Scientist: The surface this minibinder covers, on a bacterial DeoR family transcriptional regulator, runs from a helix end into a strand and across a neighbouring aromatic patch.

The target sequence is: MEARGGEDVGAAERRQQILELLCQRRKETVSNLAAELGVCERTIRRDIEMLTLQYPIETVCGRYGGGVKLADWYYQGRRRLTPRQTALLRRLAAGLQGEDLEDMNQILVQFAS

The starting binder is: SSIVPVIMENMRNMFGGREPSKEERKLMRKFFRIIEKFEREGVDEKGIKELEKILYELFGERSKSFMRWVLKLLKHLQQ

The predicted pose of the binder on its target:
Amino acid sequence: MEARGGEDVGAAERRQQILELLCQRRKETVSNLAAELGVCERTIRRDIEMLTLQYPIETVCGRYGGGVKLADWYYQGRRRLTPRQTALLRRLAAGLQGEDLEDMNQILVQFAS
Amino acid sequence: SSIVPVIMENMRNMFGGREPSKEERKLMRKFFRIIEKFEREGVDEKGIKELEKILYELFGERSKSFMRWVLKLLKHLQQ
Repeated sequence: MEARGGEDVGAAERRQQILELLCQRRKETVSNLAAELGVCERTIRRDIEMLTLQYPIETVCGRYGGGVKLADWYYQGRRRLTPRQTALLRRLAAGLQGEDLEDMNQILVQFAS
Repeated sequence: SSIVPVIMENMRNMFGGREPSKEERKLMRKFFRIIEKFEREGVDEKGIKELEKILYELFGERSKSFMRWVLKLLKHLQQ
């Protein structure tokens, strides 16, 4: 592959990996990202700052460490329900309770259009 | 170098694949005219309040997360 001009290829690859992990997991701690990618937390925070210039990444403050998440409405490259399918599931959700309602709400957050 | 395309792409995600209505498109045009003014002349508090109002009219409570992200982009623009 040709080298990219003006940017360290290793850093760009790491940032792409972070984006892919966030798209899949929706949220993660800076500590876990650092451990998984083999870099320090400061490096992860810098990467998140760069990614936030293009993607709606939110920082989450916690008592035991910082985390990051993609905004609930953001899904990259994912197949989505049609508006008709979304409307159907929202109607059916009115009859759900407990774990079933929670699962339906997660499906709608993830796939609704 | 403009933040308009980035914000527009992410705003499209807020609609979840459906097309915005005529009224929603009018609000979007107003929103982006304010962003473009900020790019030319700098950010001001009156404009920020108007952006918040427009986003709330478009997306209701979901606008809060979107606006927080827009504010980060605007902060970066000022640097």

Colleague: Binder helices 1 and 4 lie against target residues Thr52 to Glu58 and the patch around the target's Trp73. All structures and outcomes here are computed predictions, not measurements.

Scientist: Binder Met14 rests on target Trp73, and binder Leu73 on target Leu53. If I introduce M14F/L73H, does binding go down?

Colleague: Yes, it is predicted to drop. No reliable pose emerges. Phenylalanine may crowd the tryptophan, or histidine may be too polar for its leucine partner.

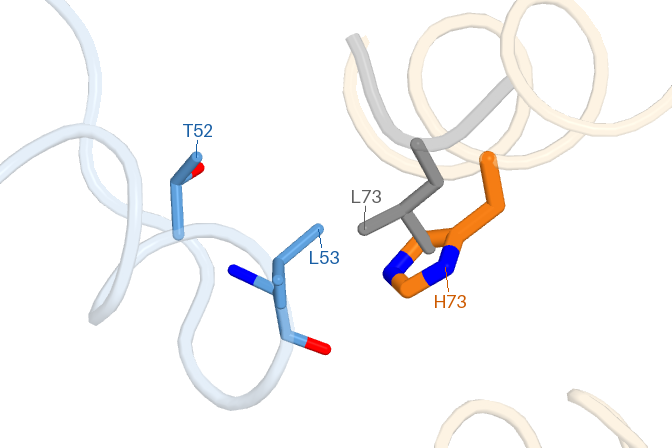
L73H beside target Thr52 and Leu53, with the old side chain gray, the new one orange and target residues blue. Only one of the repeated predictions is pictured each time, with dashes for its possible hydrogen bonds; only those that persist from model to model count as bonds in the text.

Scientist: Binder Lys72 hydrogen-bonds to the backbone of target Ile57, and His76 touches target Leu53. How would K72A/H76Q fare against the running best, still the starting design?

Colleague: Likely far worse, with no dependable pose. Alanine cannot make lysine's hydrogen bond and glutamine lacks histidine's ring, so either loss could matter.

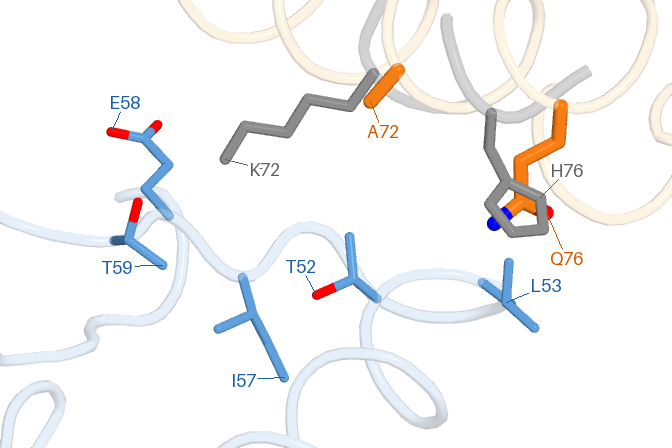
K72A/H76Q with target Thr52, Leu53, Ile57 and Glu58.

Scientist: Binder Val6 sits against target Gln54. Is V6R/H76F, which also changes that histidine, bad news for binding?

Colleague: Yes, the prediction is worse. Arg6 keeps the Gln54 contact and bonds to the backbone of target Leu53, Phe76 lies on that leucine, and binder Lys72 gains a hydrogen bond to target Thr52. These contacts don't explain the decline.

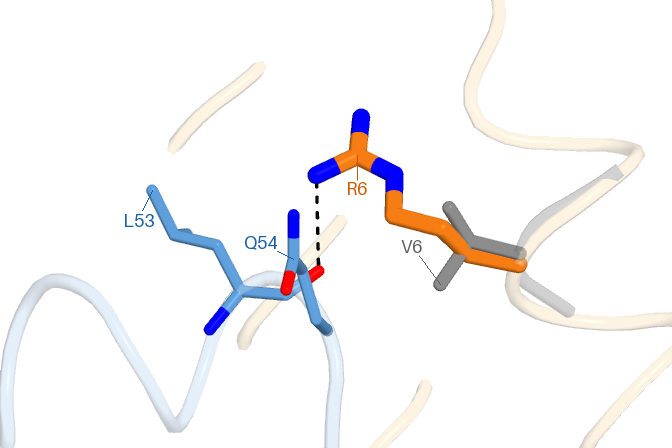
V6R beside target Leu53 and Gln54.

Scientist: Binder Asn10 bonds to the backbone of target Gln54 and touches target Trp73 and Tyr74. If I change it along with the valine, as V6N/N10R, does binding fall?

Colleague: Yes, predicted binding falls steeply, and the binder's placement is uncertain. Arginine may be too long for asparagine's backbone bond, though the polar residue at position 6 could contribute.

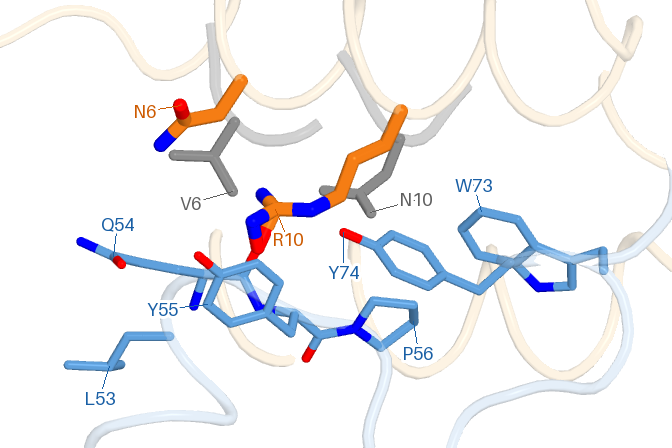
V6N/N10R with target Gln54, Trp73 and Tyr74.

Scientist: Were the binder to carry only V6L, enlarging the side chain on target Gln54, how would it fare?

Colleague: Likely far worse than the running best. There is no trustworthy pose to inspect, but this spot on helix 1 may have little room for leucine's longer, branched shape.

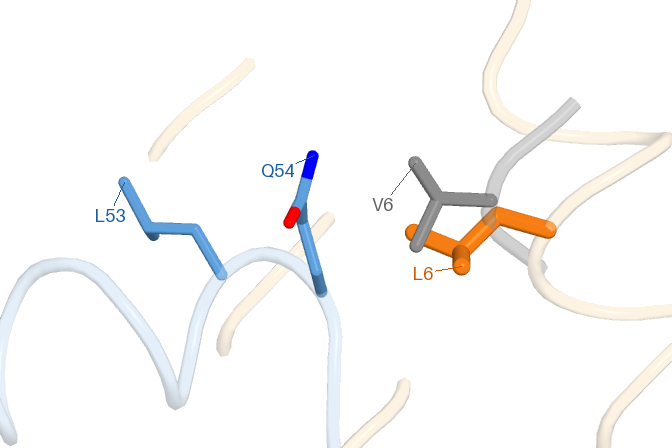
V6L next to target Leu53 and Gln54.

Scientist: Binder Asn13 touches target Trp73 and Tyr74 and bonds to the backbone of target Tyr75. Is N13I bad news?

Colleague: No, it's predicted to be good news, and this mutant becomes the running best. Ile13 lies against both tyrosines. Binder Lys72 gains contact with target Thr52, while Asn10 loses target Tyr74. Nonpolar packing against the aromatic patch seems to outweigh the lost hydrogen bond.

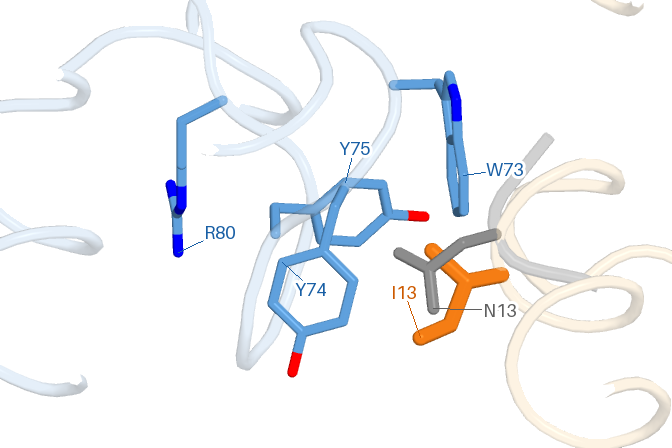
N13I among target Trp73, Tyr74, Tyr75 and Arg80.

Scientist: If I now add M14I, replacing the methionine on target Trp73, does binding go down?

Colleague: No, it holds steady in the prediction, so the running best keeps methionine. Ile14 touches the same tryptophan, and binder Arg62 also gains contact there. Either hydrophobic side chain apparently serves.

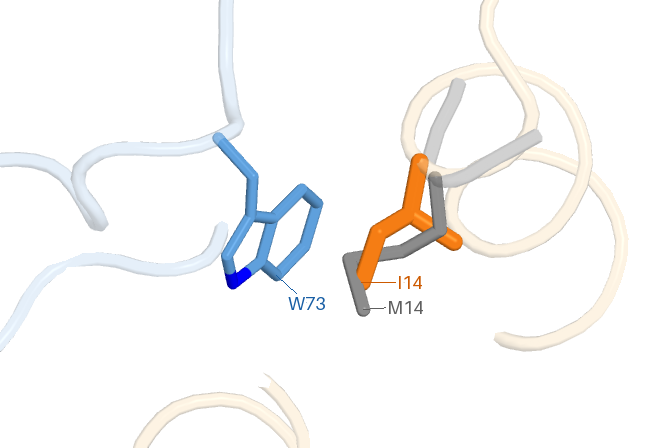
M14I against target Trp73.

Scientist: How would N10Q fare, lengthening the binder amide that bonds to target Gln54 and touches Trp73?

Colleague: Likely worse than the running best. Gln10 keeps both interactions and reaches target Tyr74, but binder Lys72 loses target Thr52. The extra methylene may shift how the binder sits.

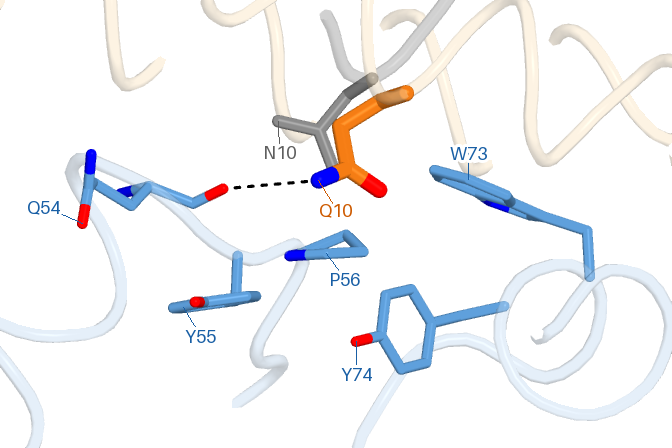
N10Q with target Gln54, Trp73 and Tyr74.

Scientist: Binder Ile13 covers target Tyr74 and Tyr75, and Arg68 forms a salt bridge with target Glu58. Is I13A/R68S bad for binding?

Colleague: Yes, binding is expected to weaken. Ala13 touches target Trp73 and Gly77 instead of the tyrosines, and Ser68 has no lasting partner. Reduced packing, the missing charge pair or both could be responsible.

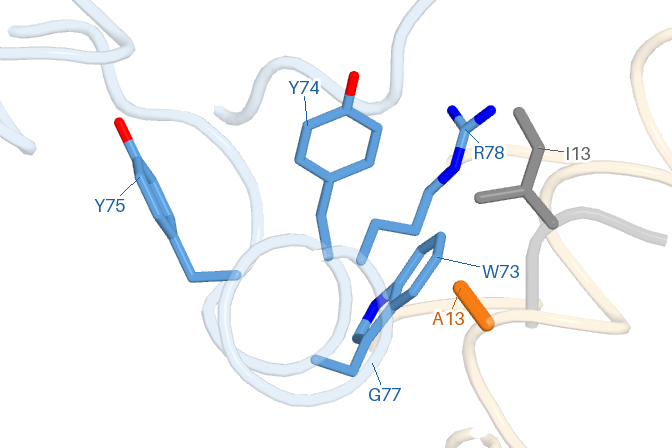
I13A near target Trp73, Tyr74, Tyr75 and Gly77.

Scientist: Binder Phe66, on helix 4, also leans on target Trp73. If I introduce F66L, does binding drop?

Colleague: Yes, modelled binding drops. Leu66 still reaches the tryptophan, but binder Lys72 loses contact with target Thr52. A broad aromatic ring probably fits against the indole better than leucine does.

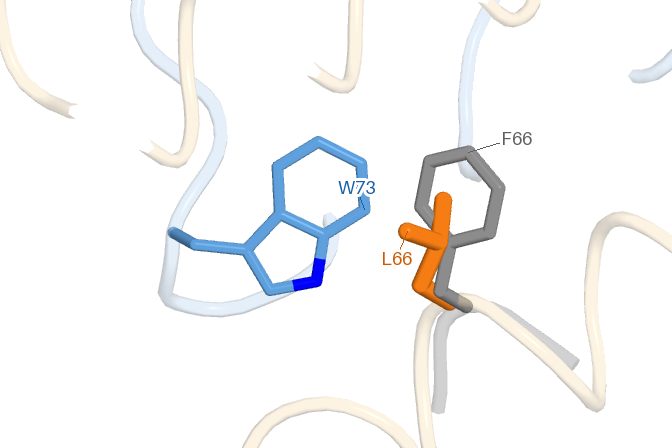
F66L against target Trp73.

Scientist: Were the binder to carry I13K/M14L, changing residues on the target's tyrosine pair and Trp73 respectively, how would it compare?

Colleague: Likely worse than the running best. Lys13 touches target Trp73, Tyr74 and Gly77, and Leu14 stays on the tryptophan. A charge may suit this patch poorly, but leucine's shape could also be the cost.

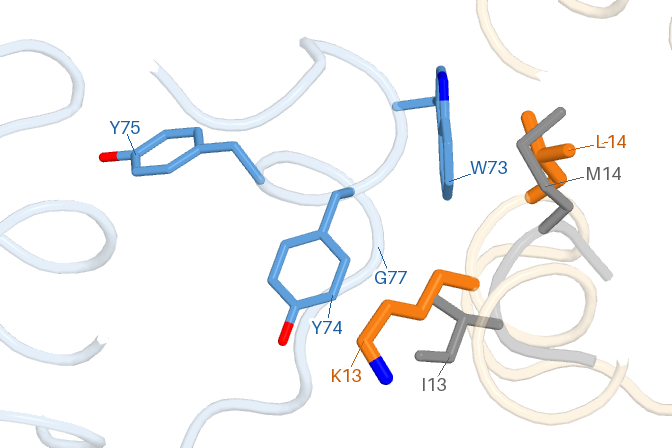
I13K/M14L beside target Trp73, Tyr74, Tyr75 and Gly77.

Scientist: Binder Met14 and Phe66 both contact target Trp73. Is M14D/F66M bad news?

Colleague: Yes, it is predicted to be very bad news. Both replacements still touch the tryptophan, joined by binder Trp69, and Asn10 regains target Tyr74. However, binder Ile13 loses that tyrosine and Lys72 loses its bond to target Ile57. I suspect the cost of partly burying aspartate's charge, although neither substitution is isolated.

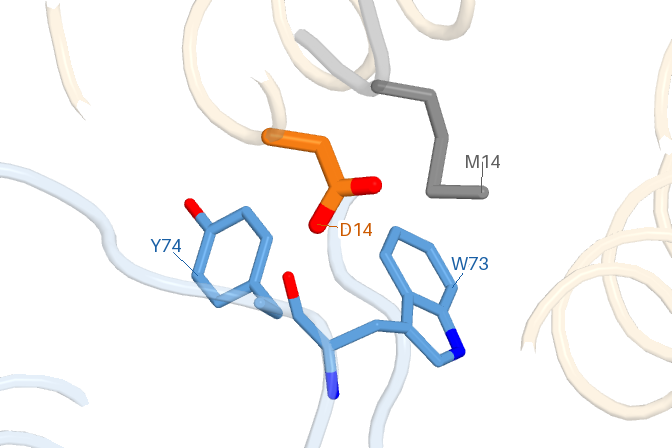
M14D near target Trp73 and Tyr74.

Scientist: Binder Trp69 hydrogen-bonds to the target backbone at Thr52 and Tyr55 and nestles against Tyr55 and Pro56. Does binding go down with W69V?

Colleague: Yes, the computed drop is large. Val69 retains only the proline contact, and binder Lys72 loses its bond to target Ile57. Valine has neither the indole's reach nor its hydrogen-bond donor, which probably loosens this stretch of helix 4.

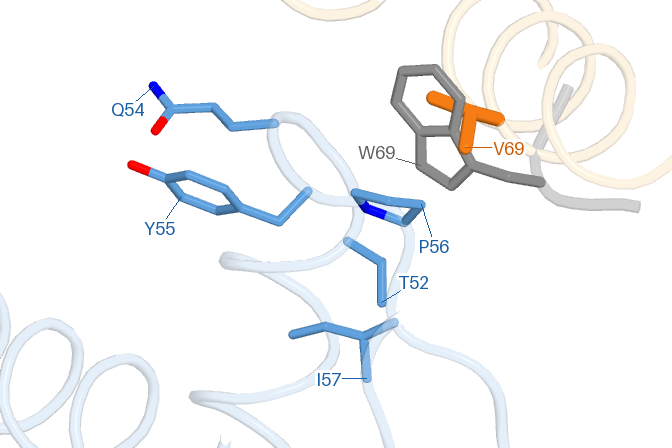
W69V with target Thr52, Tyr55, Pro56 and Ile57.

Scientist: How would W69L fare, putting leucine in place of that same tryptophan?

Colleague: Likely worse than the running best. Leu69 only grazes target Thr52 through Tyr55, and binder Lys72 trades its bond to target Ile57 for contact with Leu53. Leucine's size may make the loss milder than with valine, but it cannot restore the hydrogen bonds.

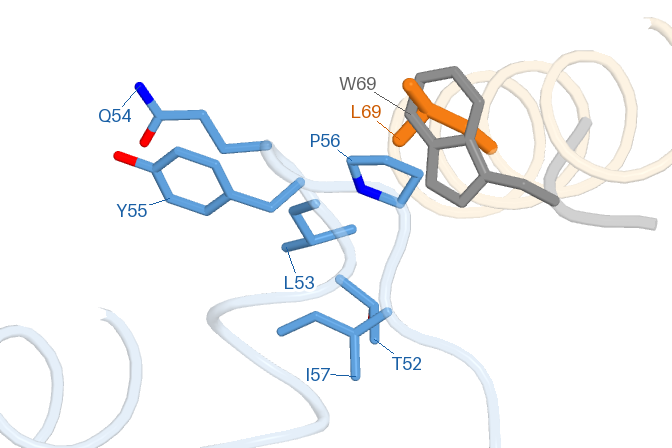
W69L alongside target Thr52 through Ile57.

Scientist: Back on helix 1, Val6 meets target Gln54 and Met14 meets target Trp73. Is V6A/M14I bad news for binding?

Colleague: No, predicted binding improves, and this mutant becomes the running best, retaining N13I. Ala6 just brushes target Leu53 and Gln54, while Ile14 keeps the tryptophan contact. Since M14I alone is neutral, alanine probably supplies the gain, by itself or in concert with isoleucine. A smaller residue may let the helix settle more comfortably.

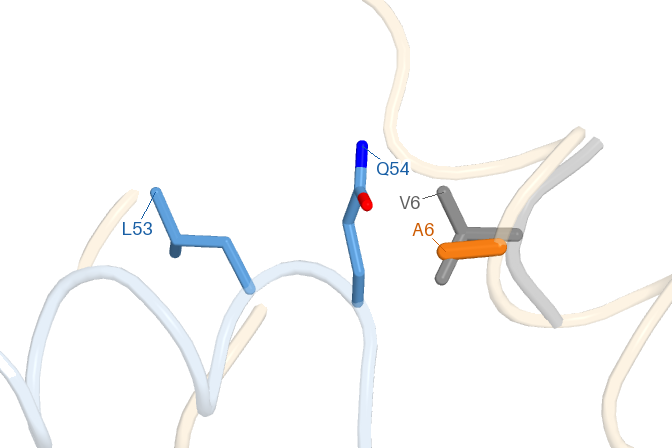
V6A beside target Leu53 and Gln54.

Scientist: If I add W69E, replacing the indole that bonds to the backbone of target Thr52 and Tyr55, does binding fall?

Colleague: Yes, it is expected to fall sharply, and no convincing pose remains. Glutamate cannot donate a hydrogen bond to backbone carbonyls, and its charge is probably unwelcome beside them.

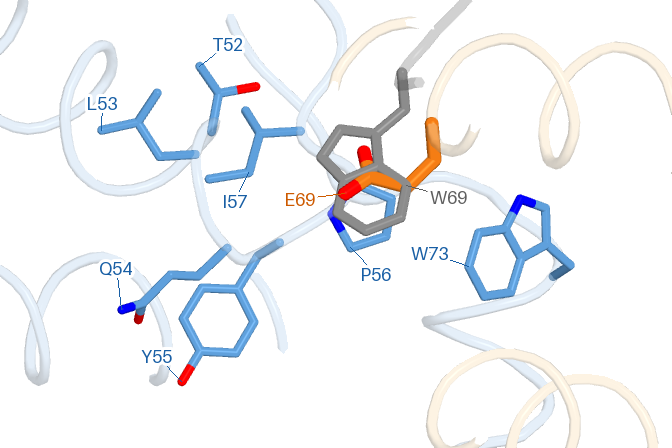
W69E with target Thr52, Tyr55, Pro56 and Trp73.

Scientist: Binder Lys49, on helix 3, makes no persistent target contact. How would K49R compare?

Colleague: Likely on par with the running best, so it isn't carried forward. Arg49 also finds no steady partner, and keeping the same charge away from the interface presumably changes little.

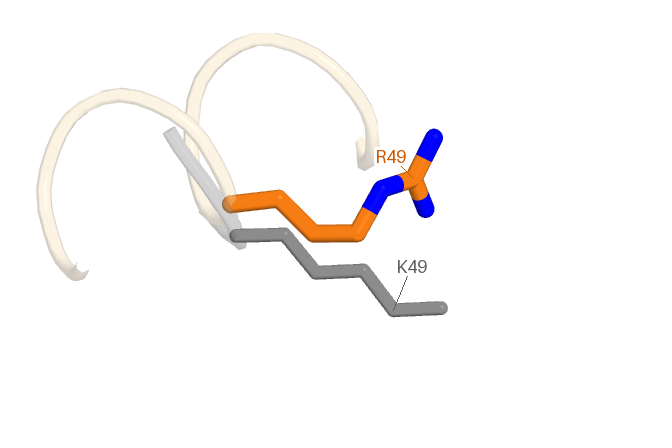
K49R, with no target residue near enough to draw.

Scientist: Binder Asn10 bonds to the backbone of target Gln54 and touches Trp73, while binder Ser65 hydrogen-bonds to target Glu58 and Trp73. Is N10D/S65A bad news?

Colleague: Yes, predicted binding is much worse, and the pose becomes unreliable. Aspartate replaces a hydrogen-bond donor with a negative charge, and alanine lacks serine's hydroxyl. Either change, or both, could disrupt the polar contacts around the target's tryptophan.

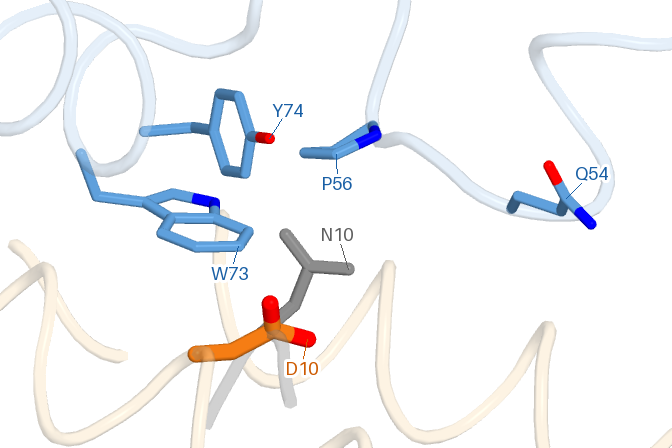
N10D with target Gln54, Pro56, Trp73 and Tyr74.

Scientist: Binder Arg62 only skims target Trp73 and Gln76. If I introduce R62E, does binding go down?

Colleague: No, it is predicted to hold steady, and arginine stays. Glu62 still skims the tryptophan. This position seems too peripheral for a charge reversal to matter.

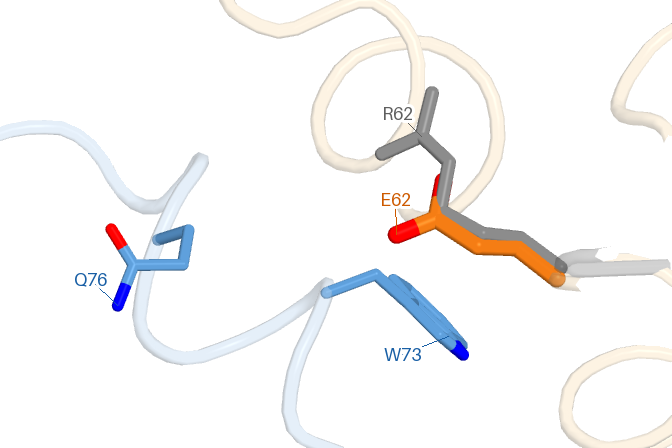
R62E near target Trp73 and Gln76.

Scientist: Which design comes out best overall?

Colleague: The one carrying V6A/N13I/M14I. It is predicted to bind far better than the starting design, and its interface is modelled with confidence.

Its sequence is: SSIVPAIMENMRIIFGGREPSKEERKLMRKFFRIIEKFEREGVDEKGIKELEKILYELFGERSKSFMRWVLKLLKHLQQ

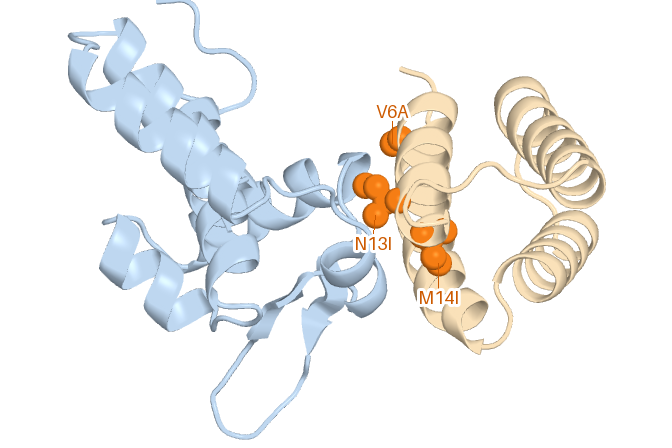
The whole final complex, with the target pale blue, the binder pale orange and the V6A/N13I/M14I side chains as orange spheres.

Scientist: So what does this target want from a binder?

Colleague: The predictions favor nonpolar packing on its aromatic patch, together with well-placed hydrogen bonds to its backbone between Thr52 and Ile57. On binder helix 1, that means a small alanine at position 6, asparagine at 10 to reach the backbone of target Gln54, and isoleucine at 13 and 14 against the patch, though methionine also serves at 14.

On helix 4, they favor Trp69, whose indole both packs and donates a hydrogen bond, and the aromatic ring of Phe66 against target Trp73. The best design also keeps Ser65 and Arg68 paired with target Glu58, Lys72 bonded to the backbone of target Ile57, and Leu73 and His76 on target Leu53. These five change only in double mutants, so their individual worth is less certain.

The predictions argue against larger side chains at position 6, even close relatives of asparagine at 10, and smaller replacements for the rings at 66 and 69. Every mutant with a charge at 6, 10, 13, 14 or 69 also fares worse, though only W69E isolates that change. Positions 49 and 62, outside the main contact, appear more tolerant.